# A nanobody at the helical surface of a HigA antitoxin

The surface this nanobody covers belongs to a HigA family addiction module antitoxin from Oceanibaculum nanhaiense. It is built from helices and adjoining loops, with a ridge of acidic side chains beside a patch of hydrophobic ones. All structures and binding effects described here are inferred by computation, not observed in experiments.

Target sequence: MAAATATATRDAFAIVTPGDVLKEEFLAEYGLSQNALARAIGISPNRIAEIVNDRRRITADTALRLGLYFGNSPEFWLNLQSQYDLKLAQRALGEEEARRIKAHKAA

Starting nanobody: QVQLVESGGGLVQAGGSLRLSCTASGRTSNILMTAWFRQAPGKEREFLATVFNSSGATYYMDSVKGRFTISRDKGKNTVYLQMDSLKPEDTAVYYCTAQDHGKGLYDYWGQGTQVTVSS

Predicted starting complex, target first:
Amino acid sequence: MAAATATATRDAFAIVTPGDVLKEEFLAEYGLSQNALARAIGISPNRIAEIVNDRRRITADTALRLGLYFGNSPEFWLNLQSQYDLKLAQRALGEEEARRIKAHKAA
Amino acid sequence: QVQLVESGGGLVQAGGSLRLSCTASGRTSNILMTAWFRQAPGKEREFLATVFNSSGATYYMDSVKGRFTISRDKGKNTVYLQMDSLKPEDTAVYYCTAQDHGKGLYDYWGQGTQVTVSS
């Protein structure tokens, strides 16, 4: 049923962001402050705060650092960010413009 | 590998209440969050609510805020959707989905449970 995520694109404009996941499932789970995480992975507390508050995307460098620290794959973080970016792009594109783009098919 | 099974759907009169259940089995320890979606006939699937596994934080679409409540029973690996003040417009197939730690996003979906609200 992986196709179900594609069919929910309009209604899946997420109120759940990569920052929400970091805050709610990692910082909260382990009782870590943003400052403690920043020290542990060697990036500024301001960068962590911006990610948590949805003002900064998770880059590959940050994903590698988070994966090393938390023991999950860097791809987990990158996929989370990519899904969010896609949802935002779909919202910005809009229904009317999306309908103008016709699928390439032999009929 | 996680399997999700929805239950609790059925026929209810407008103004009534219904509680849906989503029970997870398998490798449930990696589940980060569980969400409910619905799909009415002829419409696209619509996000309703989510709950985070560790923090318990909840997020709702504005259209159901105040009428629907998502909650979690950690001991039973079950997430609930309490639906109050039901309207005919809530008639749909309701699905639960889970996102995990490991690989994908929204990797697991249930088969759905039908909710029909008569006026």
């Amino acid at each position: 049923m992986a196709a179900a995520t594609a069919t929910a694109t309009r209604d899946a404009f997420a109120i759940v962001t990569p920052g929400d996941v970091l805050k709610e499932e990692f910082l909260a789970e382990y009782g870590l402050s943003q400052n403690a995480l920043a020290r542990a992975i060697g990036i500024s507390p301001n960068r962590i705060a911006e990610i948590v508050n949805d003002r900064r995307r998770i880059t590959a460098d940050t994903a590698l650092r988070l994966g090393l620290y938390f023991g999950n794959s860097p791809e987990f973080w990158l996929n989370l960010q990519s899904q969010y970016d896609l949802k935002l792009a779909q919202r910005a594109l809009g229904e009317e413009e999306a309908r103008r783009i016709k699928a390439h098919k032999a009929a | 590998q996680v399997q999700l099974v929805e239950s609790g759907g059925g026929l209810v009169q407008a103004g009534g209440s219904l509680r849906l259940s989503c029970t997870a089995s398998g490798r449930t320890s990696n589940i980060l969050m569980t969400a409910w979606f619905r799909q009415a006939p002829g419409k696209e699937r619509e996000f309703l609510a989510t709950v985070f596994n560790s923090s318990g934080a909840t997020y709702y679409m504005d259209s159901v805020k105040g009428r629907f409540t998502i909650s979690r029973d950690k001991g039973k690996n079950t997430v609930y959707l309490q639906m109050d003040s039901l309207k005919p417009e809530d008639t749909a197939v309701y699905y639960c989905t889970a996102q995990d730690h490991g690989k994908g996003l929204y990797d697991y979906w249930g088969q759905g449970t039908q909710v029909t609200v008569s006026s």

Residues are numbered sequentially along each chain, not by an antibody scheme, and belong to the nanobody unless marked as the target's.

Of the nanobody's three binding loops, CDR2 begins along the acidic ridge, with Phe52 against target Val16, Asp20, Val21, Glu24 and Glu25. Ser54 hydrogen-bonds to target Glu25 and Glu29, and Ser55 to target Glu24. In CDR1, Leu32 meets target Glu25 and Phe76. In CDR3, His101 rests on target Phe26, and Leu105 on target Asn79, Leu80 and Gln83.

Each variant is made from, and compared with, the current lead, which at first is the starting nanobody.

## CDR3 and CDR2 across the site

Asp100→Glu ranks lower than the starting design. The aspartate only grazes target Phe76, and the variant cannot be placed reliably on the target, so contacts do not explain the loss.

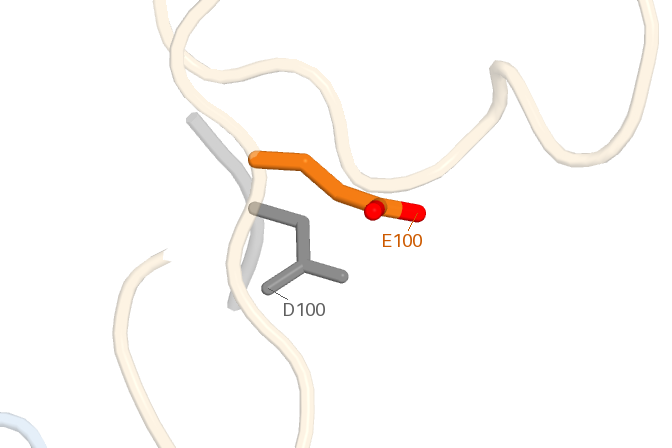
Asp100→Glu, with the old side chain gray and the new one orange; target residues, blue in other close-ups, are too distant to be drawn. Only one of the repeated predictions is pictured each time, with dashes for its possible hydrogen bonds; a bond that most other predictions lack is treated as absent in the text.

Ala57→Lys + Gln99→Met + His101→Lys + Lys103→Thr comes out ahead in the prediction and becomes the current lead. In a shifted pose, Met99 packs against target Leu80, which glutamine hardly reached, plausibly a better match for that nonpolar side chain. The backbones of Thr103 and Gly104 hydrogen-bond to target Asn79 and Gln83, respectively. Lys57 keeps alanine's contact with target Glu24, while Lys101 gives up target Phe26. No single mutation can take the credit.

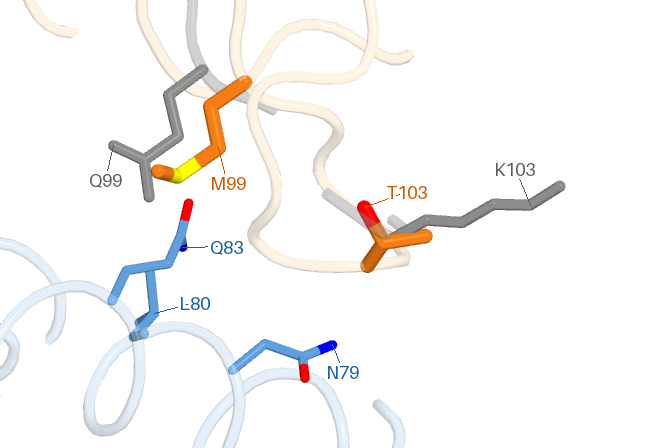
Lys103→Thr and Gln99→Met with target Asn79, Leu80 and Gln83.

With Phe52→Asp + Asn53→Asp + Lys57→Gln + Tyr59→Arg, predicted affinity decreases sharply. No dependable pose emerges. The variant removes the broadly packed Phe52 ring and the tyrosine that bonds to target Asp20, and its added negative charges probably repel the acidic ridge.

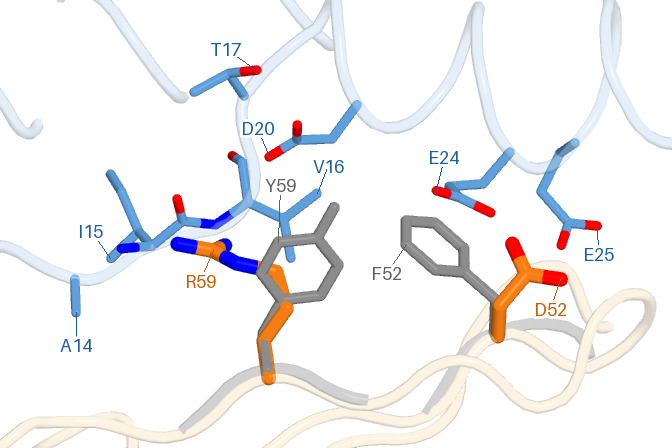
Tyr59→Arg and Phe52→Asp, laid onto the earlier design's pose, near target Ile15, Val16, Asp20, Glu24 and Glu25.

Leu105→Gln is expected to hurt. Leucine lies against target Asn79 and Gln83, whereas glutamine only brushes the former. Even beside polar residues, a nonpolar side chain seems useful for covering their carbon atoms.

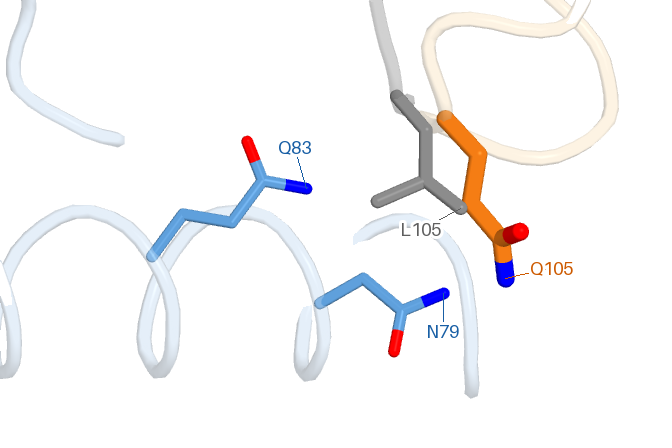
Leu105→Gln with target Asn79 and Gln83.

Thr50→Ser + Ser55→Arg + Gly104→Val + Leu105→Phe is predicted to bind more weakly. Val104 gains packing on target Asn79 and Leu80, but Phe105 keeps only target Gln83, Ser50 leaves target Val16, and Arg55 trades target Glu24 for Ala28 and Glu29. The pose shifts and Met99 loses target Leu80, so the new contacts may not repay those displaced.

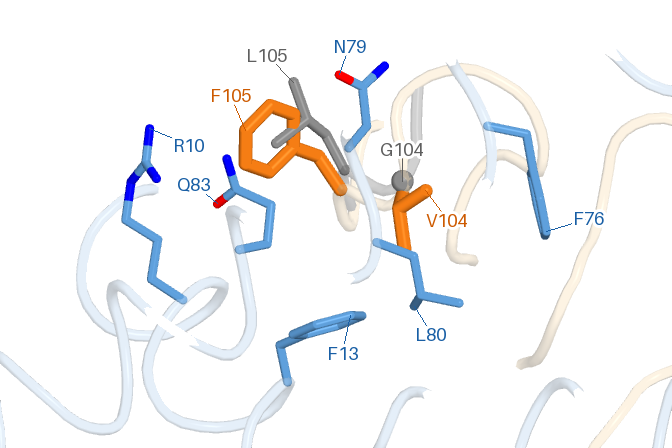
Gly104→Val and Leu105→Phe, with the old binder laid onto the new pose, near target Phe76, Asn79, Leu80 and Gln83.

## Around the target's Phe26 and Phe76

With Lys101→Phe, predicted affinity increases greatly, and this variant becomes the current lead. Lysine merely skims target Phe76, while phenylalanine settles against target Phe26, Gly71 and Asn72. A flat, nonpolar ring appears to suit this junction of helix and loop.

The pose adjusts too: Leu32 reaches target Phe26, and Ser54 and the Met33 backbone gain hydrogen bonds to target Glu25, although Gly104 loses its bond to target Gln83. A single CDR3 mutation can thus change how the other loops sit.

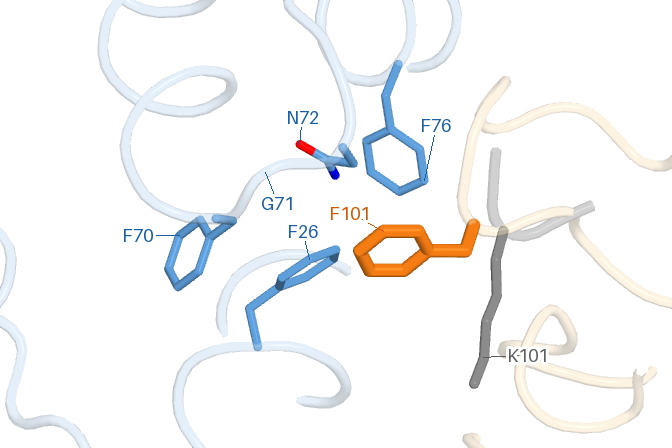
Lys101→Phe with target Phe26, Phe70, Gly71, Asn72 and Phe76.

Leu32→Ile + Phe52→Tyr + Gly102→Asp + Leu105→Ile comes out behind in the prediction. Tyr52 and Asp102 preserve their positions' contacts, but Ile32 loses target Phe26 and Ile105 loses target Gln83 as the pose moves. Isoleucine branches nearer the backbone than leucine, which suggests that shape matters along with hydrophobicity.

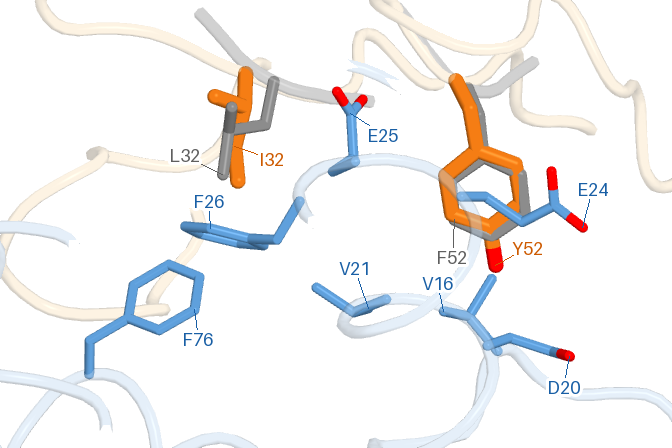
Phe52→Tyr and Leu32→Ile with target Val16, Glu24, Glu25, Phe26 and Phe76.

Leu32→Val + Thr50→Ala + Asn53→Tyr + Gly104→Arg ranks far lower. The shorter Val32 reaches neither target Phe26 nor Phe76, and Ala50 and Arg104 find no lasting partner. Tyr53 keeps its backbone bond to target Glu25, but Met33 and Ser54 each lose a bond there. Thinner hydrophobic packing is one likely cost.

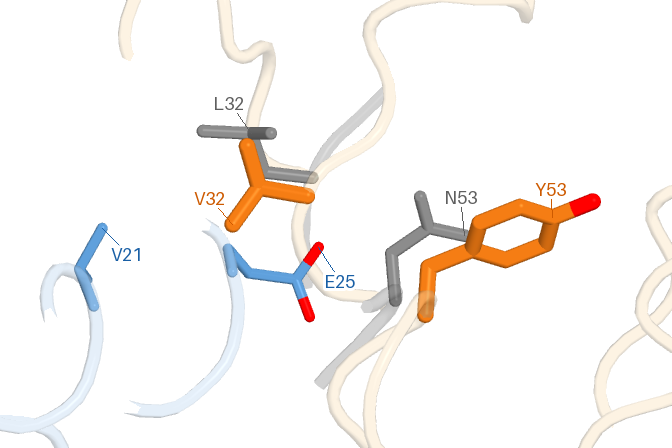
Leu32→Val and Asn53→Tyr, with the old binder laid onto the new pose, near target Val21 and Glu25.

Lys57→His + Asp100→Trp + Phe101→His + Gly102→Thr is predicted to bind much more weakly. His57 offers target Glu24 a hydrogen bond where the current lead has a salt bridge. The smaller, more polar His101 loses the packing on target Phe26, Gly71 and Asn72, and Thr102 loses the backbone bond to target Ser73. Despite its size, Trp100 adds no firm contact to compensate.

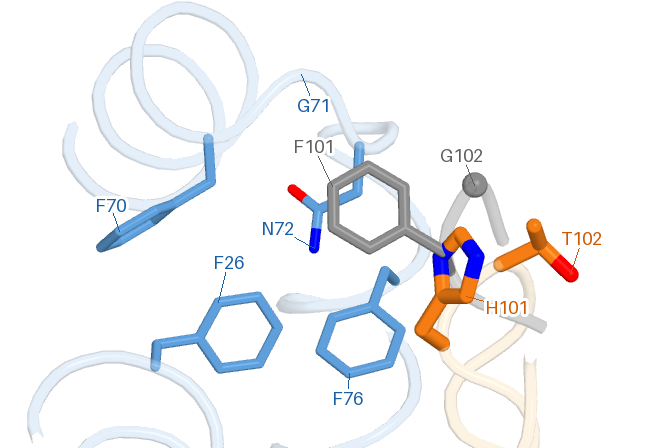
Phe101→His and Gly102→Thr with target Phe26, Gly71, Asn72 and Phe76.

For Leu32→Arg + Gly102→Tyr + Thr103→Asn + Gly104→Trp, predicted affinity decreases. Trp104 spreads over target Thr9, Phe13, Val21, Phe76 and Leu80, far beyond glycine's reach. However, Arg32 leaves target Phe26 and Phe76, and positions 102 and 103 lose their backbone bonds to target Ser73 and Asn79. Those losses apparently outweigh the added surface.

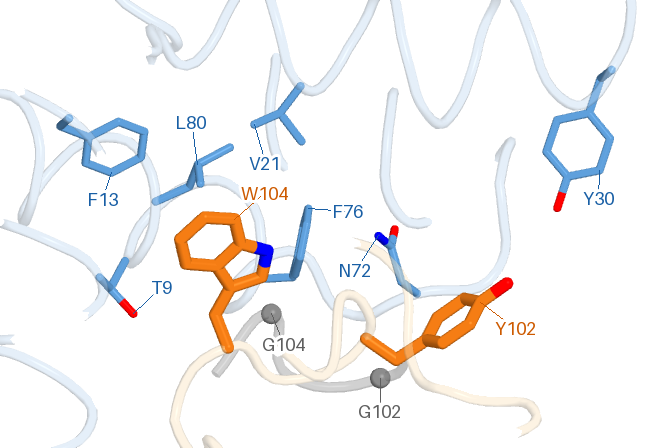
Gly104→Trp and Gly102→Tyr with target Phe13, Val21, Asn72, Phe76 and Leu80.

## CDR2 on the acidic ridge

Phe52→Tyr on its own ranks lower. The ring still covers target Asp20, Val21, Glu24 and Glu25, but the pose shifts, and both it and Tyr59 part from target Val16. Tyr59 also loses that contact in the earlier Tyr52 variant, hinting that the added hydroxyl disturbs local packing.

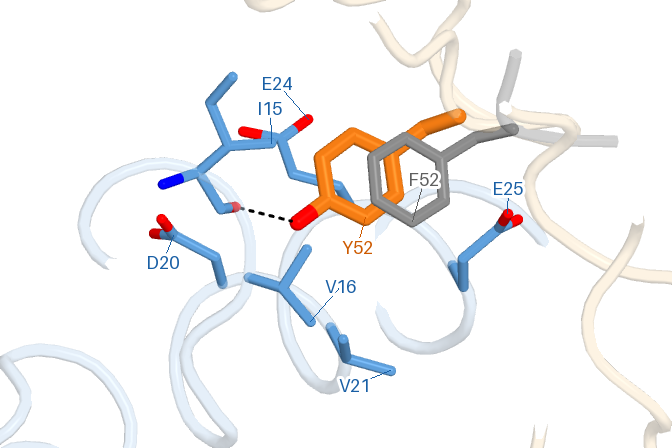
Phe52→Tyr with target Val16, Asp20, Val21, Glu24 and Glu25.

Ser55→Ala is expected to hurt considerably. Alanine still touches target Glu24 but loses serine's side-chain and backbone hydrogen bonds to it. Its backbone bonds to target Glu25 instead, while Met33, Asn53 and Ser54 each lose a bond there. One small hydroxyl seems to keep a wider network aligned.

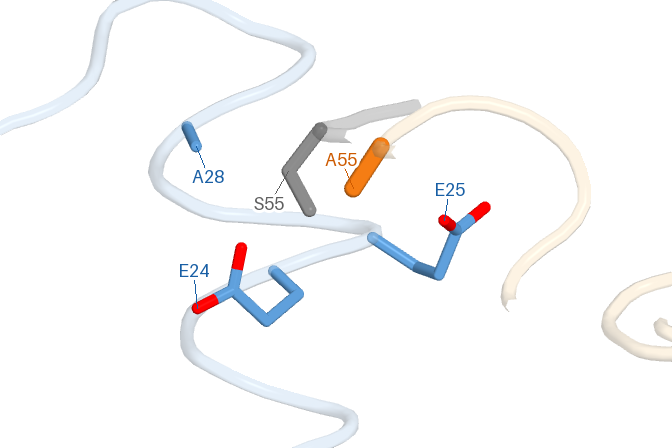
Ser55→Ala with target Glu24, Glu25 and Ala28.

Phe52→Leu + Ser54→Asn + Phe101→Arg + Gly102→Arg falls far behind in the prediction. Leu52 retains only target Glu25, Asn54 lacks serine's hydrogen bond to target Glu29, and Arg101 exchanges ring packing for hydrogen bonds. Arg102 keeps the backbone bond to target Ser73. Extra positive charge appears to be no substitute for fit, even near an acidic ridge.

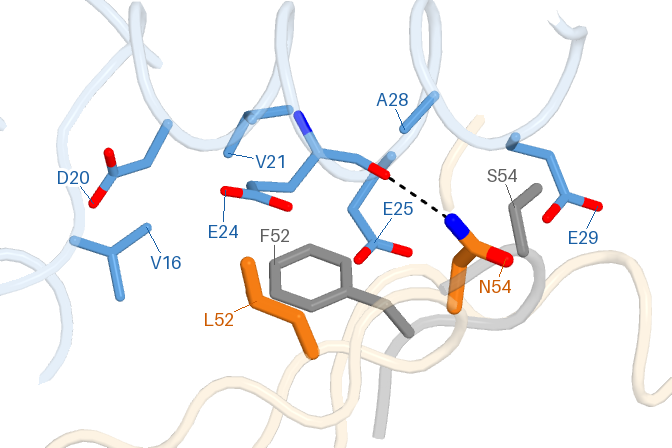
Ser54→Asn and Phe52→Leu with target Val16, Val21, Glu24, Glu25 and Glu29.

## Position 100 and the loops around target Glu25

With Asp100→Tyr, predicted affinity decreases steeply. Both side chains only graze target Phe76, so local contacts give no explanation. Farther away, Met33 and Ser54 lose hydrogen bonds to target Glu25, and Lys57 approaches the like-charged target Lys23, suggesting an indirect effect.

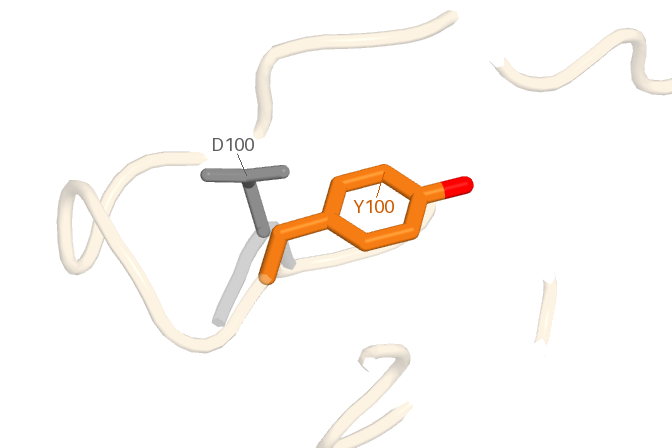
Asp100→Tyr, with the old binder laid onto the new pose and no target residue near enough to draw.

Leu32→Gly + Phe52→Leu + Asn53→Leu + Lys57→Leu ranks much lower. Its placement is too uncertain to read contacts from. Removing the Leu32 side chain, the Phe52 ring and the charge that pairs with target Glu24 probably strips away too much support at once.

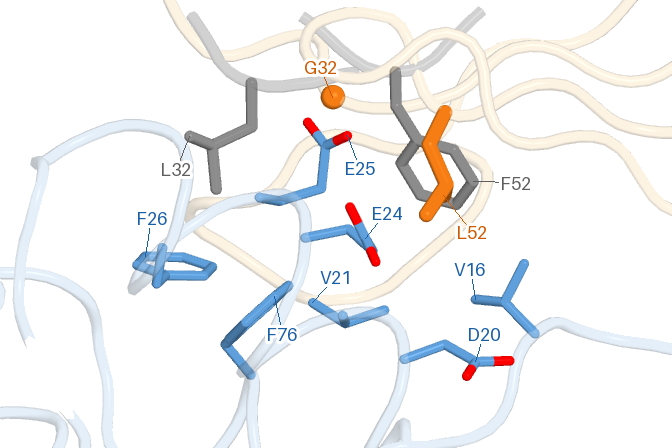
Phe52→Leu and Leu32→Gly with target Val16, Glu24, Glu25, Phe26 and Phe76.

Met33→Leu + Asp100→Glu + Phe101→Tyr + Thr103→Asp is predicted to bind far more weakly. In a shifted pose, Tyr101 lies on target Phe76 instead of Phe26, Gly71 and Asn72. Leu33 keeps target Val16 but loses the backbone bond to target Glu25. Asp103 still bonds to target Asn79, and Glu100 has no steady partner. The displaced ring may contribute, though its effect is not isolated.

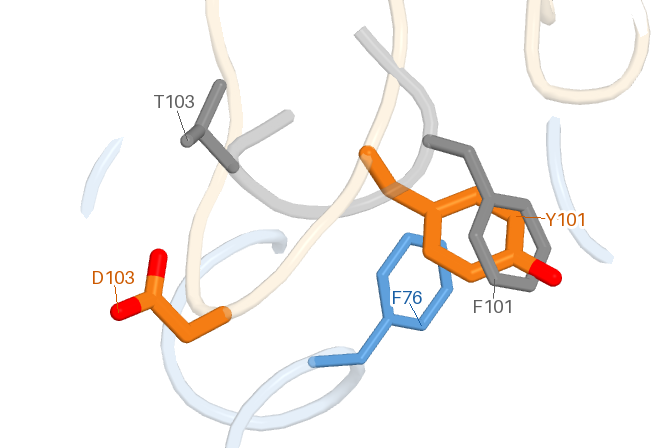
Phe101→Tyr and Thr103→Asp, with the old binder laid onto the new pose, near target Phe76.

Asp100→Ser comes out behind in the prediction. Serine, like aspartate, scarcely meets target Phe76, yet the pose moves: Leu32 leaves target Phe26, and Met33 and Asn53 lose backbone bonds to target Glu25. Since smaller, larger and equally charged replacements all rank lower, Asp100 may help shape CDR3.

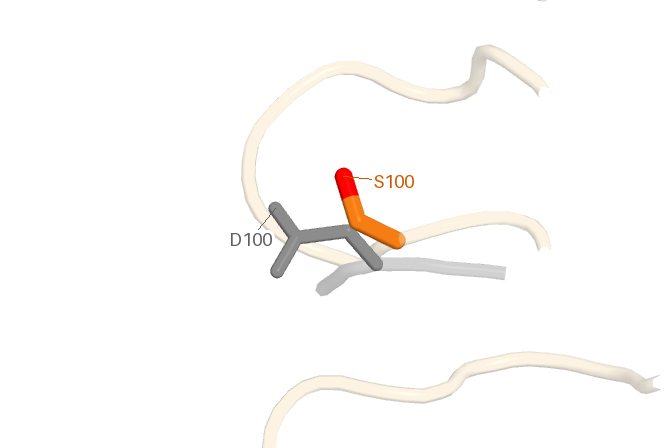
Asp100→Ser, with no target residue close enough to appear.

Ser54→Tyr + Lys57→Tyr + Gly104→Leu + Leu105→Asn is expected to hurt badly. No trustworthy pose results. Plausible costs include Ser54's side-chain bonds to target Glu25 and Glu29, the salt bridge to target Glu24, and Leu105's nonpolar packing.

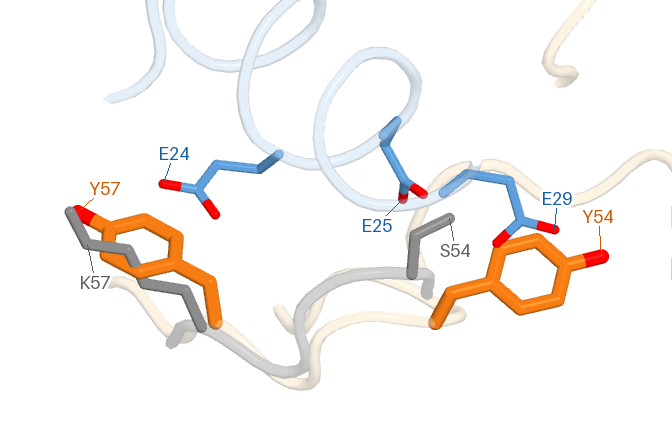
Ser54→Tyr and Lys57→Tyr, laid onto the earlier design's pose, near target Glu24, Glu25 and Glu29.

Phe52→Leu + Ser54→His + Met99→Leu + Phe101→Lys ranks far lower. Lys101 keeps target Phe26 and forms a salt bridge with target Glu29, but no longer covers target Gly71. Leu52 holds only target Val16 and Glu25, His54 lacks serine's side-chain hydrogen bonds, and Leu99 meets target Phe13 instead of Phe76 and Leu80. The new charge pairing seems too little to offset these changes.

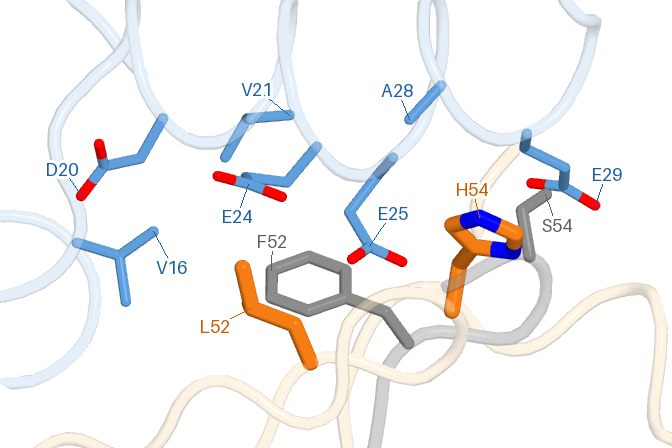
Ser54→His and Phe52→Leu with target Val16, Glu24, Glu25, Ala28 and Glu29.

## The whole interface

The best design overall carries Ala57→Lys + Gln99→Met + His101→Phe + Lys103→Thr. It ranks far higher than the starting nanobody, and its interface is predicted with confidence.

Final nanobody: QVQLVESGGGLVQAGGSLRLSCTASGRTSNILMTAWFRQAPGKEREFLATVFNSSGKTYYMDSVKGRFTISRDKGKNTVYLQMDSLKPEDTAVYYCTAMDFGTGLYDYWGQGTQVTVSS

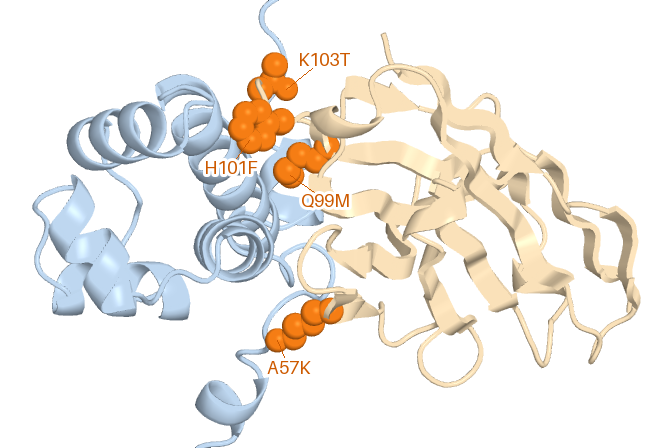
The final complex, with the target pale blue, the nanobody pale orange and side chains that differ from the start as orange spheres.

On the hydrophobic patch, the predictions favor phenylalanine at 101, against target Phe26, Gly71 and Asn72; this is the only gain traced to a single mutation. They also favor leucine at 105, against target Asn79 and Gln83. Leu32 and Met99 supply further nonpolar packing, and the backbones of Gly102 and Thr103 bond to target Ser73 and Asn79, though the evidence for these four comes from combined mutations.

Along the acidic ridge, the predictions favor phenylalanine at 52 and a small hydrogen-bonding serine at 55. Combined mutations also support Ser54 beside target Glu25 and Glu29, and a positive Lys57 beside target Glu24.

They argue against acidic or smaller replacements for Phe52, polar substitutes for Phe52, Phe101 or Leu105, and bulk at 104 that comes at the expense of existing contacts. They also favor leaving Asp100 in place, even though it hardly touches the target.